Student: What does the starting design look like, and how does it sit?

Tutor: It is a nanobody against a bacterial bleomycin resistance protein. Every structure and binding effect here is computed, so however believable, none is a measurement.

Student: The target reads: MEFNRLTPELQVSNIAQSKLFYVKQLGFTVEFEREEDRFILISYEGSQLMLEEDHPEAWITEAPVFPRGRGINFQIEVNSLSSIIAKIKEYCITYFREPKEQWYRINNKEEGVKELLIQDPDGYLLRFQEYLGERDYTGLI

The starting nanobody reads: QVQLQESGGGLVQPGGSLRLSCAASGTTLSIYLLGWYRQAPGKERELVASIFQVVNTFYAESVEGRFTISRDNVKNTLYLQMNSLKPEDTAMYYCRDYYSGSWGQGTQVTVSS

The two are predicted to dock like this:
């Protein structure tokens, strides 16, 4: 198993609750875990997150407050939003931002994405994004 | 600021049932994350059940199938229905609204044979 060159580690209030959300409900894969440390590495189509339950020796800058991760969102590129949308509906997860398609200019082309945002149980903001491809930009007047 | 008051604790025999209530005042319970915790003598406070958003529930393994968390937004109250109670469920039970960071003062549950 190979770590990505950037692997965020999130402090969570309860690791079993987070596993229910990410693994059972959303379909993330458990890559490995160290139960004695209440620590888990999860992945979804190549994106990786480490989750660790709160403890006195945690490497944190300040005591966390809900919603956690203020000022950050985690973009998780997925092959298709359809799978995530189905799980959100099945488990009645509330959207922070509903699925929306956007096209934005990069040089002489536009790139399309469809994305949605939800929060995990500790409030961490997840941004699931599907890449839709490129199209020519005509530069209308 | 939300203020939380637990009630419904008491002494019950093994196999009995209790329904805990957590009434909120000052403001409404948040729609994000609400939880019930318990603390037995000499042990750390542990999460028993939570409700994420409206209906997304989590239960500790030790209580799954026996306890049910629910909320009533009209009454501004969080509930914990506890069935098939065991002596190991004996603890002080607390509710928490994670968004405000508020805790209740607790209600004692004692399961004695």
């Amino acid at each position: 198993m190979e770590f990505n060159r950037l692997t965020p580690e999130l402090q969570v209030s309860n690791i079993a609750q987070s596993k229910l959300f990410y693994v059972k409900q959303l379909g993330f894969t458990v890559e490995f875990e160290r139960e004695e440390d209440r620590f888990i590495l999860i992945s979804y189509e190549g994106s990786q997150l480490m989750l660790e339950e709160d403890h006195p020796e945690a490497w944190i800058t300040e005591a966390p407050v809900f919603p956690r991760g203020r000022g950050i969102n985690f973009q998780i590129e997925v092959n298709s939003l359809s799978s995530i949308i189905a799980k959100i509906k099945e488990y009645c997860i509330t959207y922070f931002r509903e699925p929306k398609e956007q096209w934005y200019r990069i040089n002489n082309k536009e790139e399309g994405v469809k994305e949605l945002l939800i929060q995990d149980p500790d409030g961490y903001l997840l941004r699931f994004q599907e890449y839709l491809g490129e199209r020519d930009y005509t530069g209308l007047i | 600021q939300v203020q939380l008051q637990e009630s419904g604790g008491g002494l019950v025999q093994p196999g009995g049932s209790l329904r805990l209530s957590c009434a909120a005042s000052g403001t409404t319970l948040s729609i994000y994350l609400l939880g019930w915790y318990r603390q037995a003598p000499g042990k750390e406070r542990e999460l028993v059940a939570s409700i994420f958003q409206v209906v997304n529930t989590f239960y500790a393994e030790s209580v799954e199938g026996r306890f049910t968390i629910s909320r009533d937004n009209v009454k501004n109250t969080l509930y914990l229905q506890m069935n098939s109670l065991k002596p190991e469920d004996t603890a002080m039970y607390y509710c928490r609204d994670y968004y405000s960071g508020s805790w209740g003062q607790g209600t004692q549950v004692t399961v004695s044979s």

Tutor: Numbering runs sequentially along each chain, with no antibody scheme. CDR2 makes most of the contacts. Its F52 rests on target F21, D120 and P121, V55 on target C92, and F58 on the target's helical A16, Q17 and L20. Hydrogen bonds join binder S50 to target Q17, Q53 to target T94, and N56 to target Q25 and the Y91 backbone. Binder Y32 and Y99 lie against target F66, and framework L47 against target N14.

Student: What do the binder swaps Q53M and Y98F do?

Tutor: Predicted affinity decreases. M53 still leans on target T94 and reaches Q119, but loses glutamine's hydrogen bonds to the T94 side chain and backbone. In CDR3, F98 settles against target S13, which tyrosine only grazed, and binder E44 gains a salt bridge to target R38. The lost bonds may outweigh those gains. We keep the start as the working design.

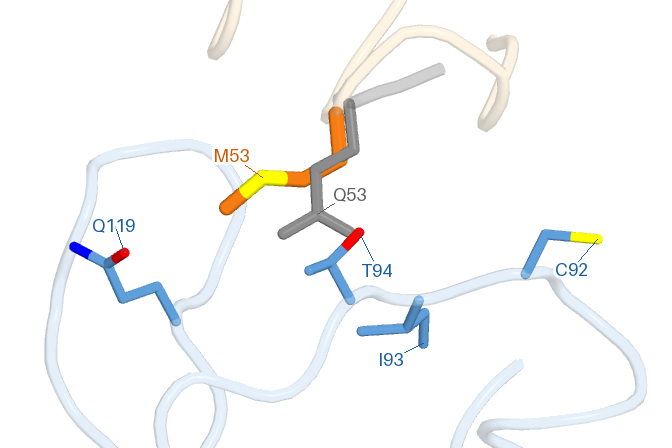
Q53M beside target C92, I93, T94 and Q119, with the old side chain gray, the new one orange and target residues blue. The close-ups each come from a single predicted structure, whose polar contacts are dashed; a bond that most other predictions lack is treated as absent in the text.

Student: How about Y32V, N56Y and F58N?

Tutor: Predicted affinity falls sharply, and no reliable pose emerges, so the new contacts are unknown. The swaps remove two aromatic rings from the interface and replace the amide that bonded to target Q25 and Y91. Any of these could matter.

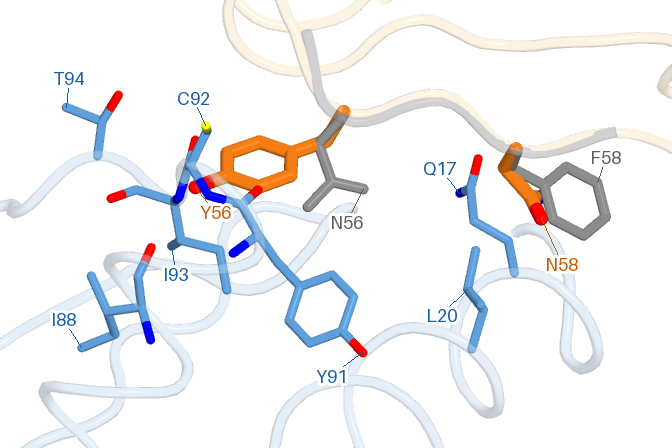
F58N and N56Y overlaid on the earlier pose, near target Q17, L20, Y91 and C92.

Student: And Q53P with F58V?

Tutor: This is a much poorer predicted binder, with no dependable placement. Proline cannot make glutamine's bonds to target T94 and constrains the loop, while valine is probably too short to cover the target helix as phenylalanine does.

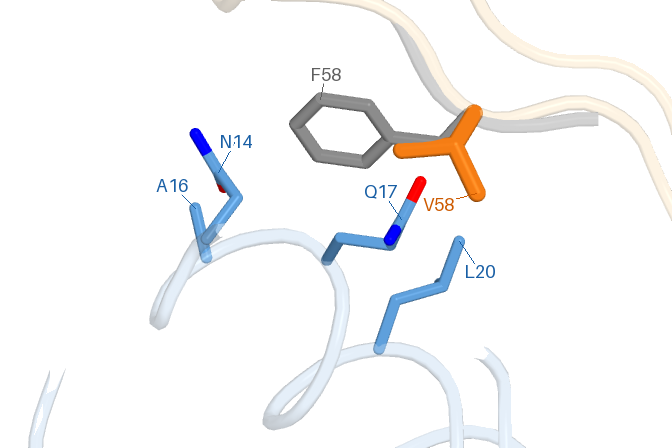
F58V superimposed on the earlier pose, with target N14, A16, Q17 and L20.

Student: What comes of L33E, Y98M and Y99T?

Tutor: The design comes out behind in the prediction. In CDR1, L33 only brushed target Q17, F66 and P121, whereas E33 hydrogen-bonds to Q17 and presses on P121. M98 skims target S13, and T99 keeps the contact with target F66. These contacts don't explain the decline.

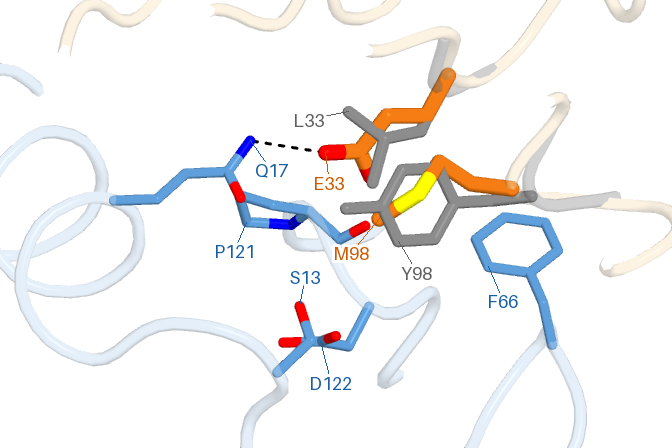
L33E and Y98M among target S13, Q17, F66 and P121.

Student: Next is L33N, F58I and G101R.

Tutor: That is predicted to impair binding severely, leaving the pose uncertain. Binder G101 had no stable contact and L33 only faint ones. Exchanging the flat ring of F58 for branched isoleucine is a plausible cause, though the swaps cannot be separated.

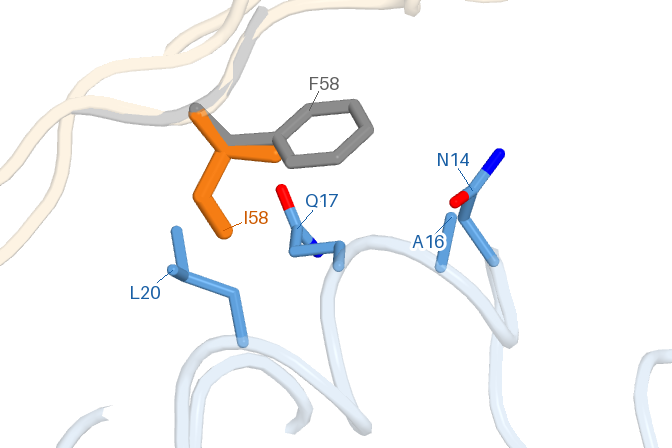
F58I placed on the earlier pose, beside target A16, Q17 and L20.

Student: What about L33T and Y99N?

Tutor: Predicted affinity increases. T33 hydrogen-bonds to the backbone of target P121, where leucine was only loosely in touch, and N99 lies against target F66 as tyrosine did. A small hydroxyl-bearing side chain may suit that backbone, but the credit belongs to the pair. Both enter the working design, where binder Y98 now hydrogen-bonds to target Q17.

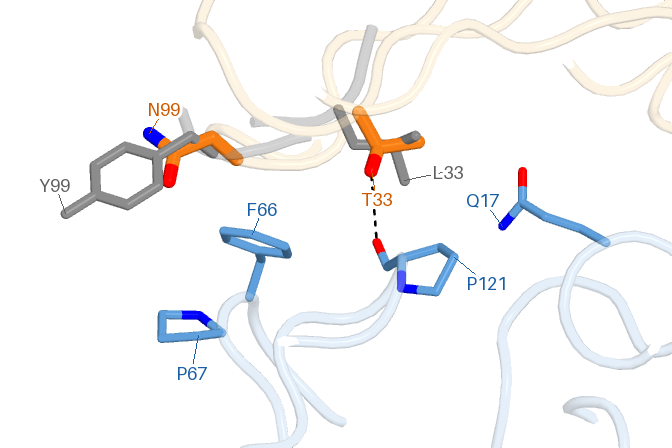
L33T and Y99N with target Q17, F66, P67 and P121.

Student: From there, what do Q53F and V54T do?

Tutor: Predicted affinity drops steeply, and the complex has no trustworthy pose. Binder Q53 lay against target I93 and T94 and bonded to T94, which a phenyl ring cannot do in the same way. V54 had no lasting contact, so I suspect position 53 more.

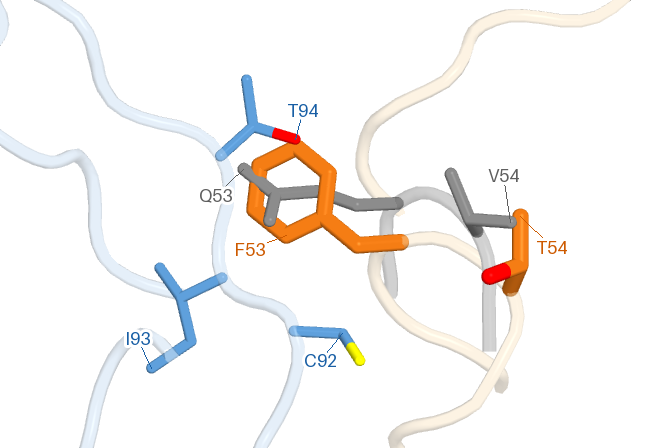
Q53F and V54T near target C92, I93 and T94.

Student: How does I31R, V55G and Y98N fare?

Tutor: It comes out far behind in the prediction, without a settled pose. Binder I31 had no steady partner, but V55 covered target C92 and Y98 bonded to target Q17. Glycine removes that nonpolar cover and may loosen CDR2.

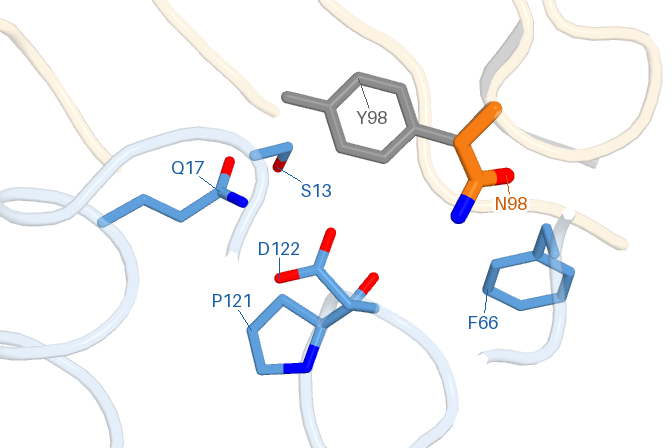
Y98N overlaid on the earlier pose, among target S13, Q17, F66 and P121.

Student: And just V54T with Y98N?

Tutor: It is a far poorer predicted binder, and its placement is unclear. Asparagine is much shorter than the tyrosine that reached target Q17, while threonine adds polarity at a position with no regular target contact. The old contacts cannot tell us which is responsible.

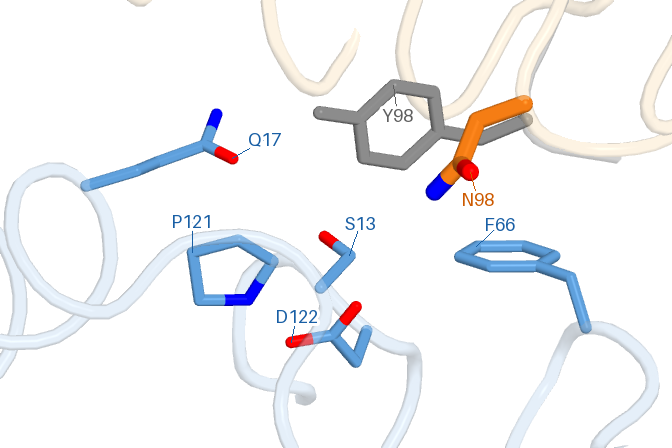
Y98N with target S13, Q17, F66 and D122.

Student: What if I31R accompanies Q53F and V54T?

Tutor: Predicted affinity again falls a long way below the working design, with no credible pose. Arginine replaces a residue that was not engaging the target, and nothing restores the amide that bonded to target T94.

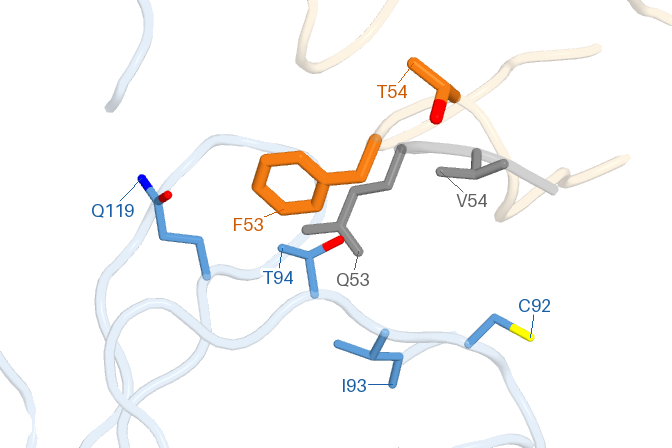
Q53F and V54T beside target C92, I93, T94 and Q119.

Student: And Q53F, V54T and Y98N together?

Tutor: They are predicted to impair binding greatly, and the pose is unresolved. The side chains that bonded to target T94 and Q17 are both replaced. Every design containing V54T has fared badly, so an indirect effect on the loop also remains possible.

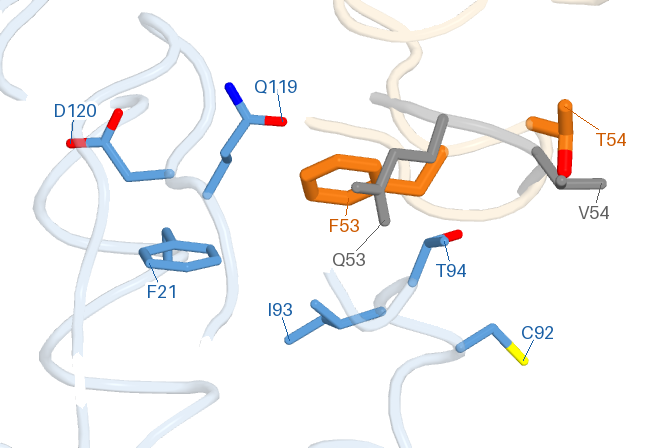
Q53F and V54T superimposed on the earlier pose, near target F21, I93, T94 and D120.

Student: What happens with S50E, T57S and F58L?

Tutor: Predicted affinity decreases markedly, with no convincing pose. Binder S50 bonded to target Q17, T57 grazed target L20, and F58 covered both. A long, charged glutamate may crowd the serine's place, and leucine lacks the ring's broad face.

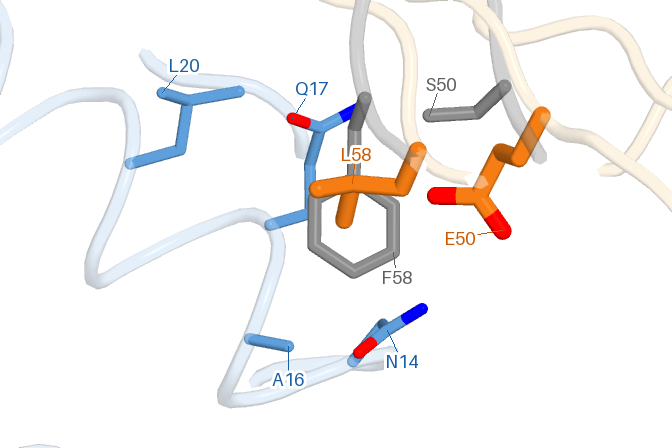
F58L and S50E against target N14, A16, Q17 and L20.

Student: What about Y32L, T33I and Y98G?

Tutor: This is predicted to improve binding. L32 keeps tyrosine's contact with target F66 and adds Q119. I33 gives up the bond to the target P121 backbone and nestles against F66 and P121. G98 loses the bond to target Q17 and only grazes F66, and binder N99 no longer rests on F66. Nonpolar packing on the phenyl and proline rings seems to outweigh the losses, though no swap is isolated. All three join the working design.

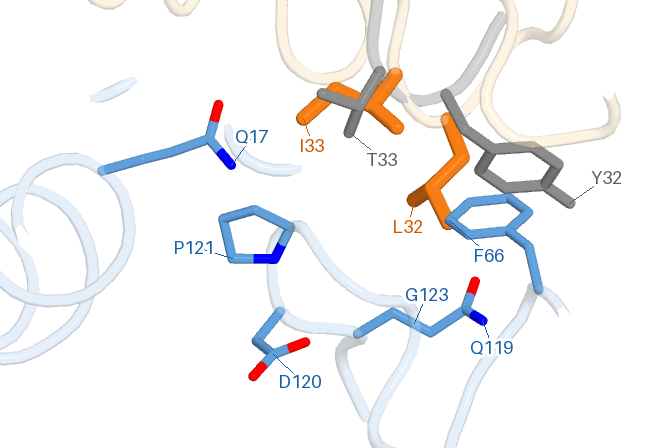
Y32L and T33I among target F66, Q119, D120 and P121.

Student: On that background, what do L29I and Q53F do?

Tutor: Predicted affinity falls heavily, and no firm pose is found. Binder L29 had no consistent contact, while Q53 still bonded to target T94. Since this design leaves V54 alone, it strengthens the suspicion that losing the glutamine is costly.

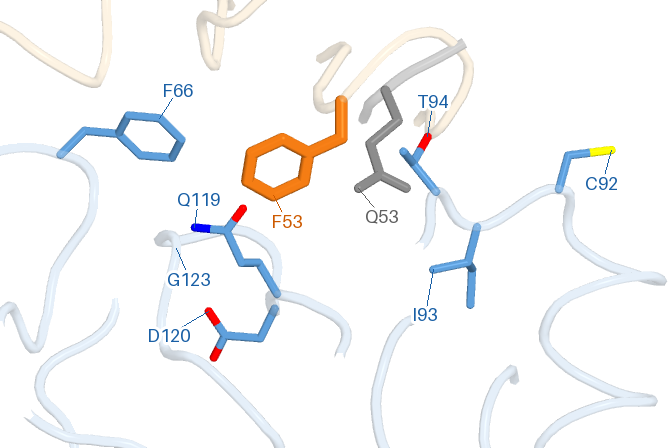
Q53F with target C92, I93, T94 and Q119.

Student: And L32F, F58T and G98Q?

Tutor: The design lands far behind in the prediction, with its pose in doubt. It adds bulk at binder positions 32 and 98, both near target F66, and puts a small polar residue where F58 covered the target helix. Either change could hurt.

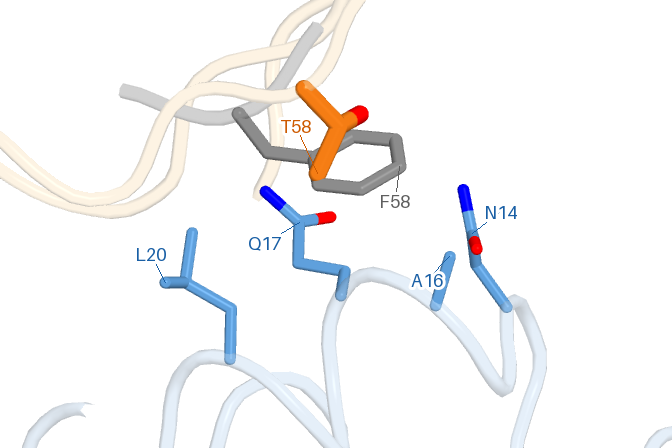
F58T beside target N14, A16, Q17 and L20.

Student: Which design is best overall?

Tutor: The one carrying Y32L, L33I, Y98G and Y99N. It is a far better predicted binder than the start, with a moderately confident interface.

Its sequence is: QVQLQESGGGLVQPGGSLRLSCAASGTTLSILILGWYRQAPGKERELVASIFQVVNTFYAESVEGRFTISRDNVKNTLYLQMNSLKPEDTAMYYCRDGNSGSWGQGTQVTVSS

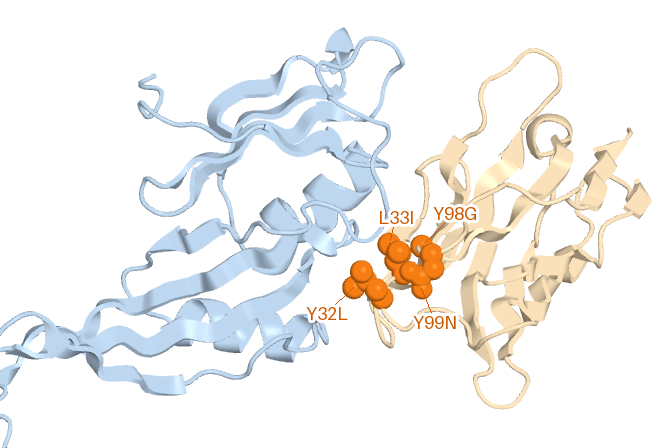
The whole final complex, with the target pale blue, the binder pale orange and side chains that differ from the start as orange spheres.

Student: So what does this target want from a binder?

Tutor: The predictions favor keeping the CDR2 contacts. That means an aromatic F58 over target A16, Q17 and L20, F52 against target F21, I93, D120 and P121, and nonpolar V55 on target C92. Polar partners complete the site: binder Q53 for target T94, N56 for target Q25 and Y91, and small S50 for target Q17. Binder F52 and L47, which lies on target N14 and Q17, are never varied, so their support is structural only.

Around target F66, Q119 and P121, the predictions favor aliphatic side chains at binder positions 32 and 33, accompanied by G98 and N99. They disfavor replacing F58 with smaller residues or Q53 with nonpolar ones, although those swaps always come with others. Avoid judging by hydrogen bonds alone, since the best predicted design gives some up while gaining nonpolar contact.